# Nanobody mutants against a glycolipid transfer protein domain

The target is a glycolipid transfer protein domain-containing protein from Euechinoidea.

Target sequence: MDVTVVRNNFTAAKSAAGDVDFEPFLKGYDEIARLYDSMGQVFHFASKDMRSRIKTVNNLTKEDGSVYTAVVKALDHEKAQGIKKKTKGGVTAASKILLEMHWDVAFFILIMKRMGEAQDDTKMSQVARKAYDDSLAPHNALPIRTAARLACKTLPIRKDFVEKYLKQNTAEAVALLPATIGALKAIHSIMEAAFIKNDLMKEAEAEAARNKAEDATQPGV

Starting nanobody, numbered sequentially: EVQLVESGGGVVQPGRSLRLSCAASGFTISSYTMHWVRQAPGKGLEWIGNIWPLGLTAYNPSLKSLVTISRDDSTNTLYLQMNSLRAEDTAIYYCARGDLIGSSRLEEIFDSWGKGTLVTVSS

Computed backbone of the complex, before any changes:
Amino acid sequence: MDVTVVRNNFTAAKSAAGDVDFEPFLKGYDEIARLYDSMGQVFHFASKDMRSRIKTVNNLTKEDGSVYTAVVKALDHEKAQGIKKKTKGGVTAASKILLEMHWDVAFFILIMKRMGEAQDDTKMSQVARKAYDDSLAPHNALPIRTAARLACKTLPIRKDFVEKYLKQNTAEAVALLPATIGALKAIHSIMEAAFIKNDLMKEAEAEAARNKAEDATQPGV
Amino acid sequence: EVQLVESGGGVVQPGRSLRLSCAASGFTISSYTMHWVRQAPGKGLEWIGNIWPLGLTAYNPSLKSLVTISRDDSTNTLYLQMNSLRAEDTAIYYCARGDLIGSSRLEEIFDSWGKGTLVTVSS
Repeated sequence: MDVTVVRNNFTAAKSAAGDVDFEPFLKGYDEIARLYDSMGQVFHFASKDMRSRIKTVNNLTKEDGSVYTAVVKALDHEKAQGIKKKTKGGVTAASKILLEMHWDVAFFILIMKRMGEAQDDTKMSQVARKAYDDSLAPHNALPIRTAARLACKTLPIRKDFVEKYLKQNTAEAVALLPATIGALKAIHSIMEAAFIKNDLMKEAEAEAARNKAEDATQPGV
Repeated sequence: EVQLVESGGGVVQPGRSLRLSCAASGFTISSYTMHWVRQAPGKGLEWIGNIWPLGLTAYNPSLKSLVTISRDDSTNTLYLQMNSLRAEDTAIYYCARGDLIGSSRLEEIFDSWGKGTLVTVSS
């Protein structure tokens, strides 16, 4: 994964109008998925899932390229049309797919932030597991949480993680992280505001609470 | 057409073992993530575990010591071995196919289901 590709595309995704443009957002999101491609078979379910979401957003743009070009525009359109789960063309609604991508971005922000704060001998298995539990885990059903937690156990120490999976060396990656995280957080903030504005968080928060309660009753979670 | 047919259910005494089978047709079982799920009377779905295409398994932490999932690729059949059965293991047992696509809801993961087989654990 190239940290500069993520930074540059998430910087470009913020439009002059204060929206999030799909094309650069999806390019940055795809580069994040390349991280999971390089981590081997246990992470392949994550990269496959992310690529499926990219395909769905591209299908929405094909269905109506006048509104499915940016996040706020797409969400405002779907609210005005009463679109909830699927469009009239049978494609998964932007309101659903973009929310899932939003949580993936939040997880990636935490991974990168905590990786940058770690030492070279820090086990990325612990860093990734805690970042997952603090961000993405409540939004995933138990089979997915179990798979993700198993996948985190395979991660090496930070030195080896950077050398194997990032295009940059440790010094370069750590130097790039403040601007990269800043760009990611700017996009995340715009998307969060758009979901709140369109009343899209309530059901997701209820499901997250159920998943958290389930984990509290599980041995060894 | 994708079909999943569970068998091997029935009435068993507490403490006994039972092996359930799931015959798959219309697809190659080793190319998909396969799951076992159960539903006790008056309760929601409970995920038991899965097996990935390469044979790695994962289990619900609350059931991990009691169950084993295996697969016979030559017969296109999925298995669930259950040991030390308890009255609380009384449920309809389903096999299901589904890639681990991000969802907060268990039922949304699966693209195909069997009709289930009833297991009754009774003294």

All structures and outcomes here are predictions, with no affinity measurements behind them.

## Leu54→Gly

Problem: How does Leu54→Gly, in the nanobody's CDR2, compare with the starting design?

Solution: It ranks better and becomes the current lead. Leu54 only grazes target Gln41, and glycine makes no lasting contact. The contacts do not explain the gain, though glycine may let the loop settle more comfortably.

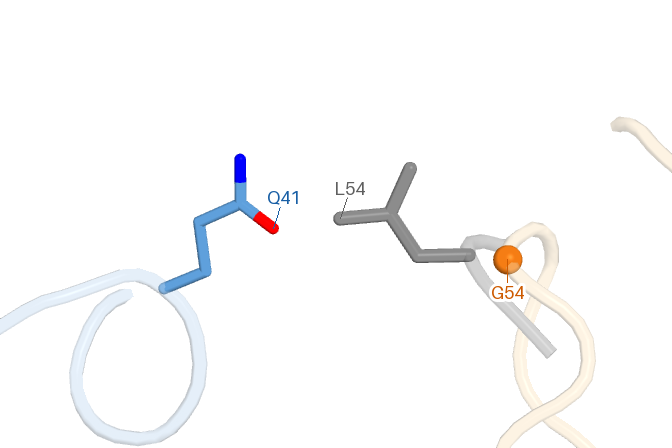
Leu54→Gly near target Gln41, with the old side chain gray, the new residue orange and the target blue. Throughout, dashed lines are the polar contacts of just the one model drawn; some don't hold up in repeat predictions, and the text doesn't count them.

## Leu100→Phe

Problem: What does Leu100→Phe do in CDR3?

Solution: The mutant is predicted to bind far more weakly than the current lead. Leu100 rests against target Phe45 and Pro143. With phenylalanine the pose shifts: the ring meets the target's Ile109 and His188, and the binder's own Ile109 leaves target Ile144. The original hydrophobic site probably cannot accommodate the ring.

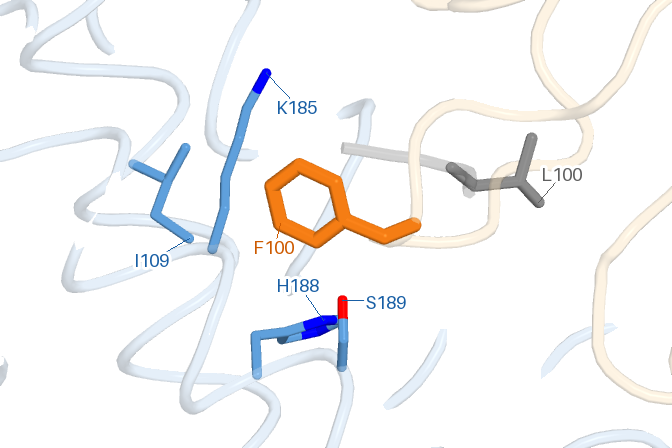
Leu100→Phe with target Ile109, Lys185, His188 and Ser189, the lead overlaid on the mutant's pose.

## Trp52→Ser/Glu108→Phe

Problem: How does Trp52→Ser/Glu108→Phe, spanning CDR2 and CDR3, fare?

Solution: It ranks far worse, and its binding position cannot be reliably modelled. In the lead, Trp52 lies against target Ala147 and Glu108 forms a salt bridge with target Lys96. Removing either the aromatic surface or the charge could be responsible.

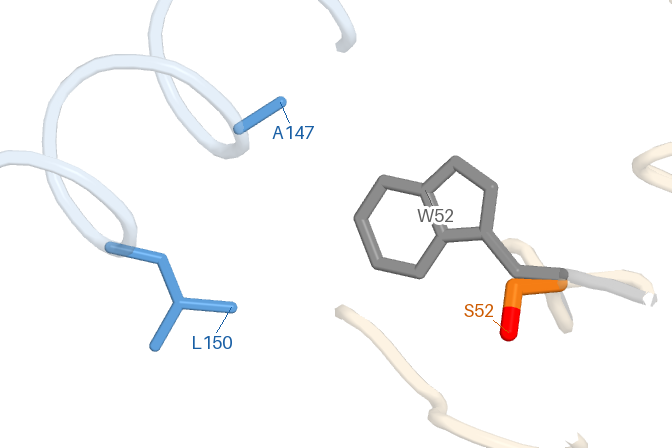
Trp52→Ser overlaid on the lead's pose, beside target Ala147 and Leu150.

## Arg105→Trp

Problem: What follows from Arg105→Trp in CDR3?

Solution: This mutation is expected to hurt greatly, and no dependable complex emerges. Arg105 lies along target Glu207 and forms a salt bridge with it. Tryptophan offers bulk but no positive charge, which may explain the loss.

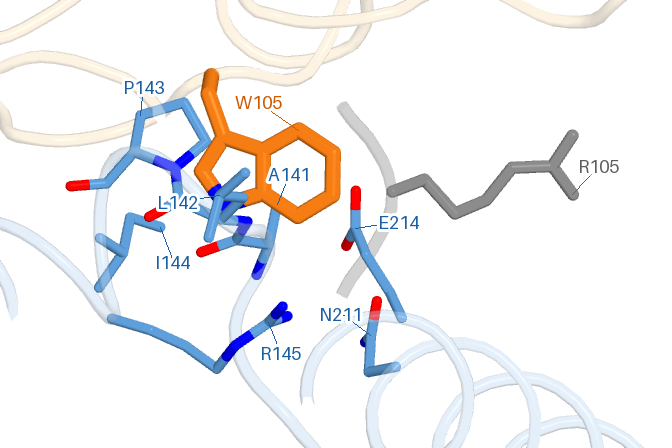
Arg105→Trp on the lead's pose, with target Ala141 through Arg145, Asn211 and Glu214.

## Arg105→Gly

Problem: How does Arg105→Gly, at the same position, compare?

Solution: It too is far inferior to the lead by the score, with an uncertain pose. Glycine has no side chain to pair with target Glu207, so excess bulk alone seems unlikely to explain this position's sensitivity.

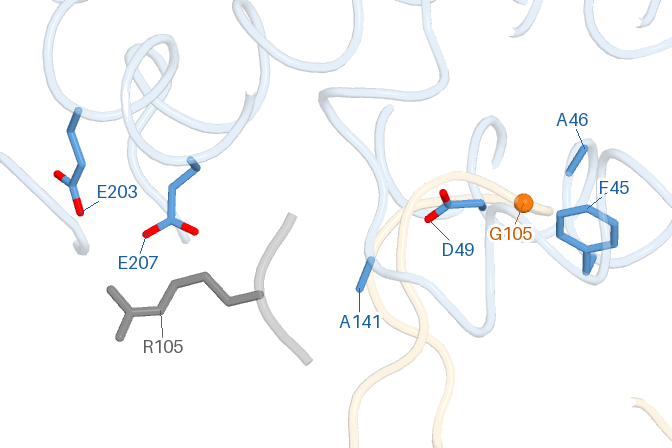
Arg105→Gly on the lead's pose, with target residues including Ala141, Glu203 and Glu207.

## Arg105→Tyr

Problem: Where does Arg105→Tyr rank?

Solution: It ranks far worse than the lead, again without a trustworthy placement. Tyrosine's hydroxyl can donate a hydrogen bond, but that apparently cannot replace arginine's charge pairing with target Glu207.

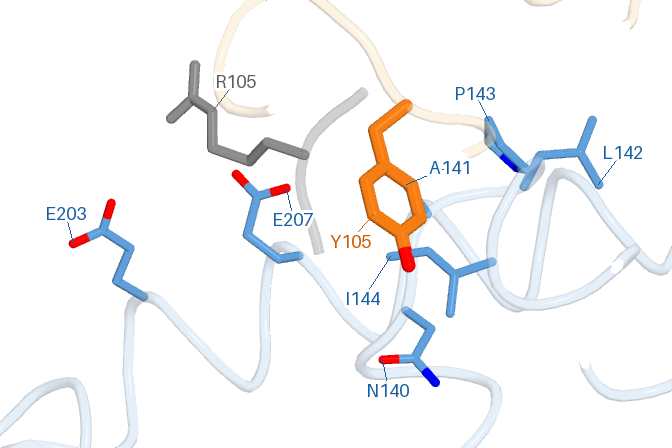
Arg105→Tyr on the lead's pose, with target Asn140 through Ile144, Glu203 and Glu207.

## Gly102→Arg/Ser104→Asn

Problem: What is the effect of Gly102→Arg/Ser104→Asn in CDR3?

Solution: The mutant is predicted to bind more weakly and is set aside. Arg102 keeps the backbone hydrogen bond to target Asp49, and adds a salt bridge to target Asp104 and hydrogen bonds to target Asn140 and the Glu100 backbone. However, it also presses against the like-charged target Arg53. Asn104 retains most of serine's contacts but loses the backbone-to-backbone hydrogen bond with target His139. Repulsion, the lost bond or both may outweigh the additions.

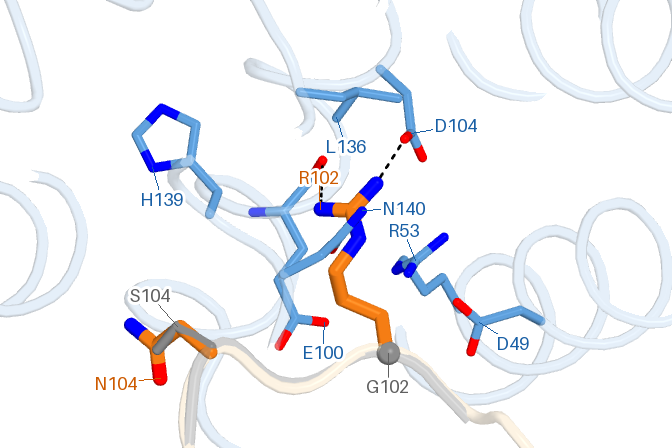
Gly102→Arg/Ser104→Asn among target Asp49, Arg53, Glu100, Asp104, His139 and Asn140.

## Ile101→Leu

Problem: What happens with Ile101→Leu in CDR3?

Solution: The mutant is superior by the score and becomes the current lead, carrying Gly54 forward. Ile101 only brushes target Asp49 and Ile144, whereas leucine settles against Asp49. Binder Trp52 also gains contact with target Leu150. Moving the side chain's branch away from the backbone plausibly improves the fit.

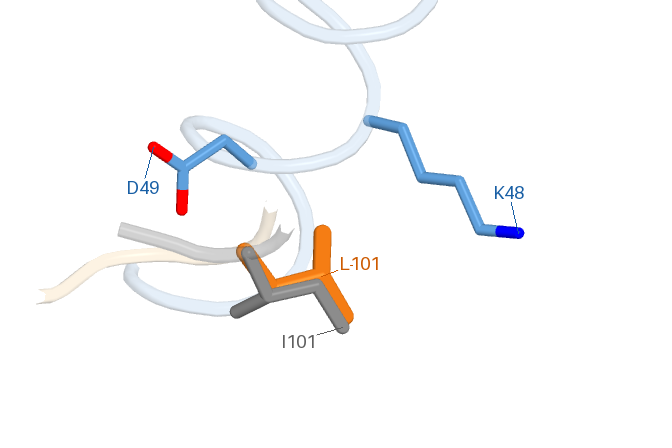
Ile101→Leu beside target Lys48 and Asp49.

## Arg105→Gln

Problem: How does the current lead respond to Arg105→Gln in CDR3?

Solution: The mutant is predicted to bind far more weakly, and its pose is unresolved. In this lead, Arg105 forms salt bridges with target Glu203 and Glu207. Glutamine is long and polar but neutral, like tryptophan, glycine and tyrosine in carrying no charge. That points to arginine's charge as the missing feature.

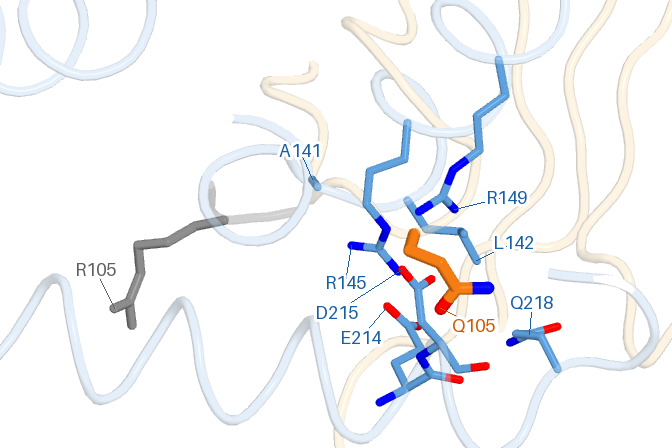
Arg105→Gln on the lead's pose, with target residues including Leu142, Arg145, Glu214 and Gln218.

## Leu106→Met/Ile109→Ala

Problem: What comes of Leu106→Met/Ile109→Ala, further along CDR3?

Solution: The pair ranks far worse. Met106 preserves leucine's contact with target Pro143, but Ala109 loses isoleucine's hold on target Pro143 and Ile144. Elsewhere, binder Pro61 leaves target Gln218, and Arg105 loses its salt bridge to target Glu203. Uncovering the hydrophobic patch is a likely cause, although neither mutation is tested alone.

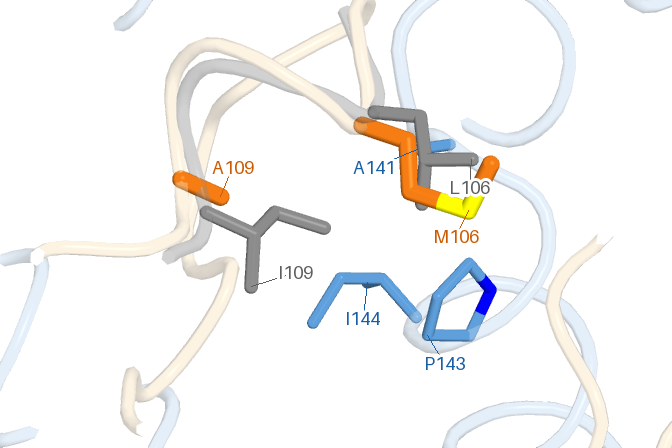
Leu106→Met/Ile109→Ala beside target Ala141, Pro143 and Ile144.

## Ala58→Tyr

Problem: How does Ala58→Tyr in CDR2 fare?

Solution: It ranks about the same, so the lead stands. Ala58 scarcely reaches target Thr146 and Leu150, while tyrosine lies against Ala147 and Leu150. Binder Trp52 trades target Leu150 for Phe45, and binder Ile109 loses target Ile144. The gains and losses may cancel.

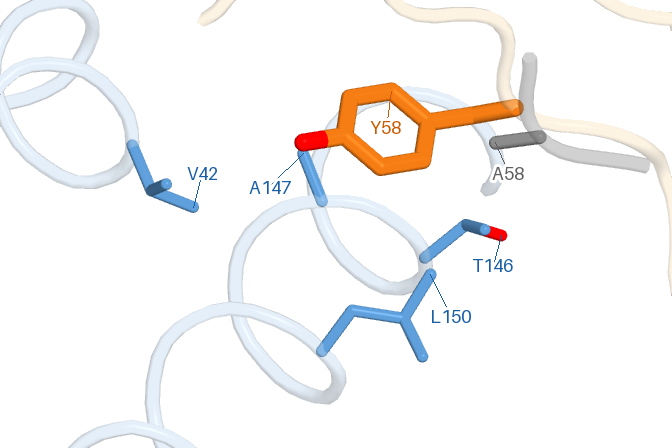
Ala58→Tyr with target Val42, Thr146, Ala147 and Leu150.

## Ile109→Leu

Problem: What does Ile109→Leu do in the binder's CDR3?

Solution: It is expected neither to help nor to hurt, and is not kept. Leucine covers target Pro143 and Ile144 as isoleucine does. Binder Leu100 gains target Ile144, while Trp52 loses target Leu150. Either branched hydrophobic side chain seems to suit this patch.

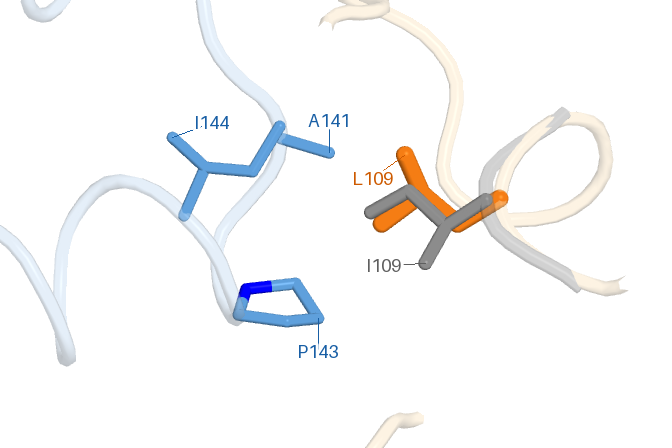
Ile109→Leu with target Ala141, Pro143 and Ile144.

## Ser103→Leu

Problem: Where does Ser103→Leu, in CDR3, stand against the current lead?

Solution: It is inferior by the score. The backbone hydrogen bond with target Ala141 survives, but leucine adds no steady contact of its own. Binder Gly102 gains a backbone hydrogen bond to target Arg53, while Trp52 and Pro61 lose target Leu150 and Val221, respectively. The cause is unclear, though a small polar residue may suit this loop better.

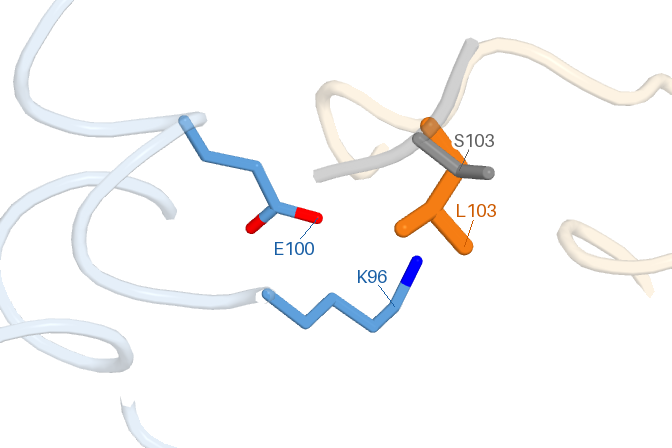
Ser103→Leu near target Lys96 and Glu100.

## Thr33→Ile/Ala58→Ile

Problem: What is the effect of Thr33→Ile/Ala58→Ile, in CDR1 and CDR2?

Solution: The mutant is predicted to bind more tightly and becomes the current lead. Thr33 has no stable partner, whereas Ile33 meets target Phe45. Ile58 turns alanine's glancing contact into packing against target Thr146, Ala147 and Leu150. Binder Trp52 gives up Leu150 and gains target Gln41, Val42 and Phe45.

Better hydrophobic coverage of these helices appears to outweigh losing the binder's Asp99 salt bridge to target Lys48 and its Pro61 contact with target Val221. Neither mutation can be credited alone.

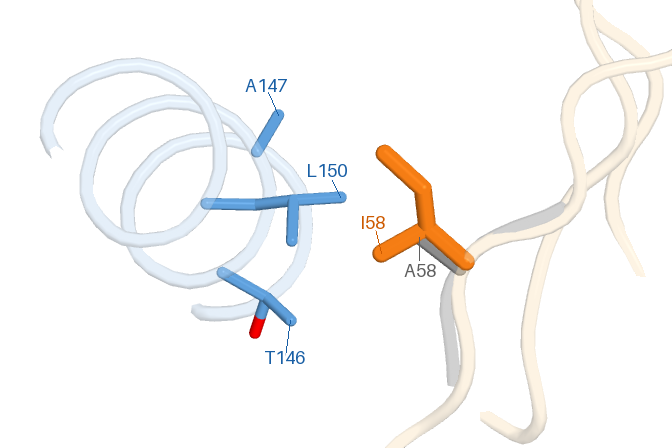
Ala58→Ile beside target Thr146, Ala147 and Leu150.

## The resulting design

The best design overall carries Thr33→Ile/Leu54→Gly/Ala58→Ile/Ile101→Leu. It ranks far better than the start, and its interface is predicted with confidence.

Sequence: EVQLVESGGGVVQPGRSLRLSCAASGFTISSYIMHWVRQAPGKGLEWIGNIWPGGLTIYNPSLKSLVTISRDDSTNTLYLQMNSLRAEDTAIYYCARGDLLGSSRLEEIFDSWGKGTLVTVSS

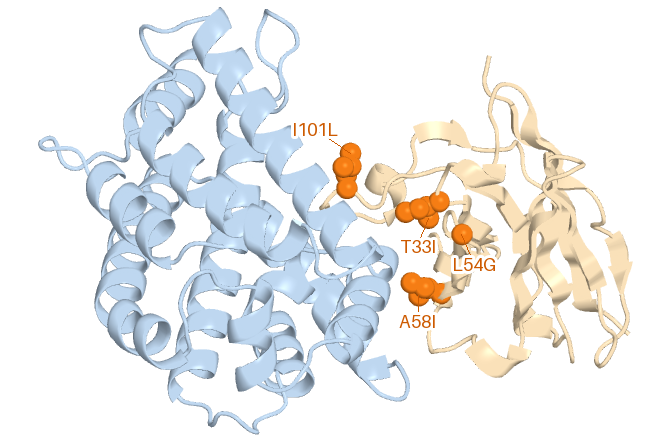
The whole complex, with the target pale blue, the binder pale orange and side chains that differ from the start as orange spheres.

## What this target wants from a binder

The predictions favor hydrophobic coverage of the target's Phe45 and its Leu142 to Leu150 stretch. Binder Leu100, Leu106 and Ile109 gather around target Pro143, supported by framework Trp47, while Ile33, Trp52 and Ile58 cover the neighboring helical surface. Leucine is preferred to isoleucine at binder position 101, either serves at 109, and glycine outranks leucine at 54.

Among polar contacts, the predictions most clearly favor binder Arg105 opposite target Glu207. The best design also keeps Glu108 paired with target Lys96, along with the small Gly102, Ser103 and Ser104, whose backbones hydrogen-bond to target Asp49, Ala141 and His139, respectively.

The predictions argue against neutral replacements at binder position 105, phenylalanine at 100 and leucine at 103. Trp52→Ser/Glu108→Phe, Gly102→Arg/Ser104→Asn and Leu106→Met/Ile109→Ala are disfavored as pairs. Added contacts seem most useful when they leave CDR3's backbone hydrogen bonds and its fit around target Pro143 intact.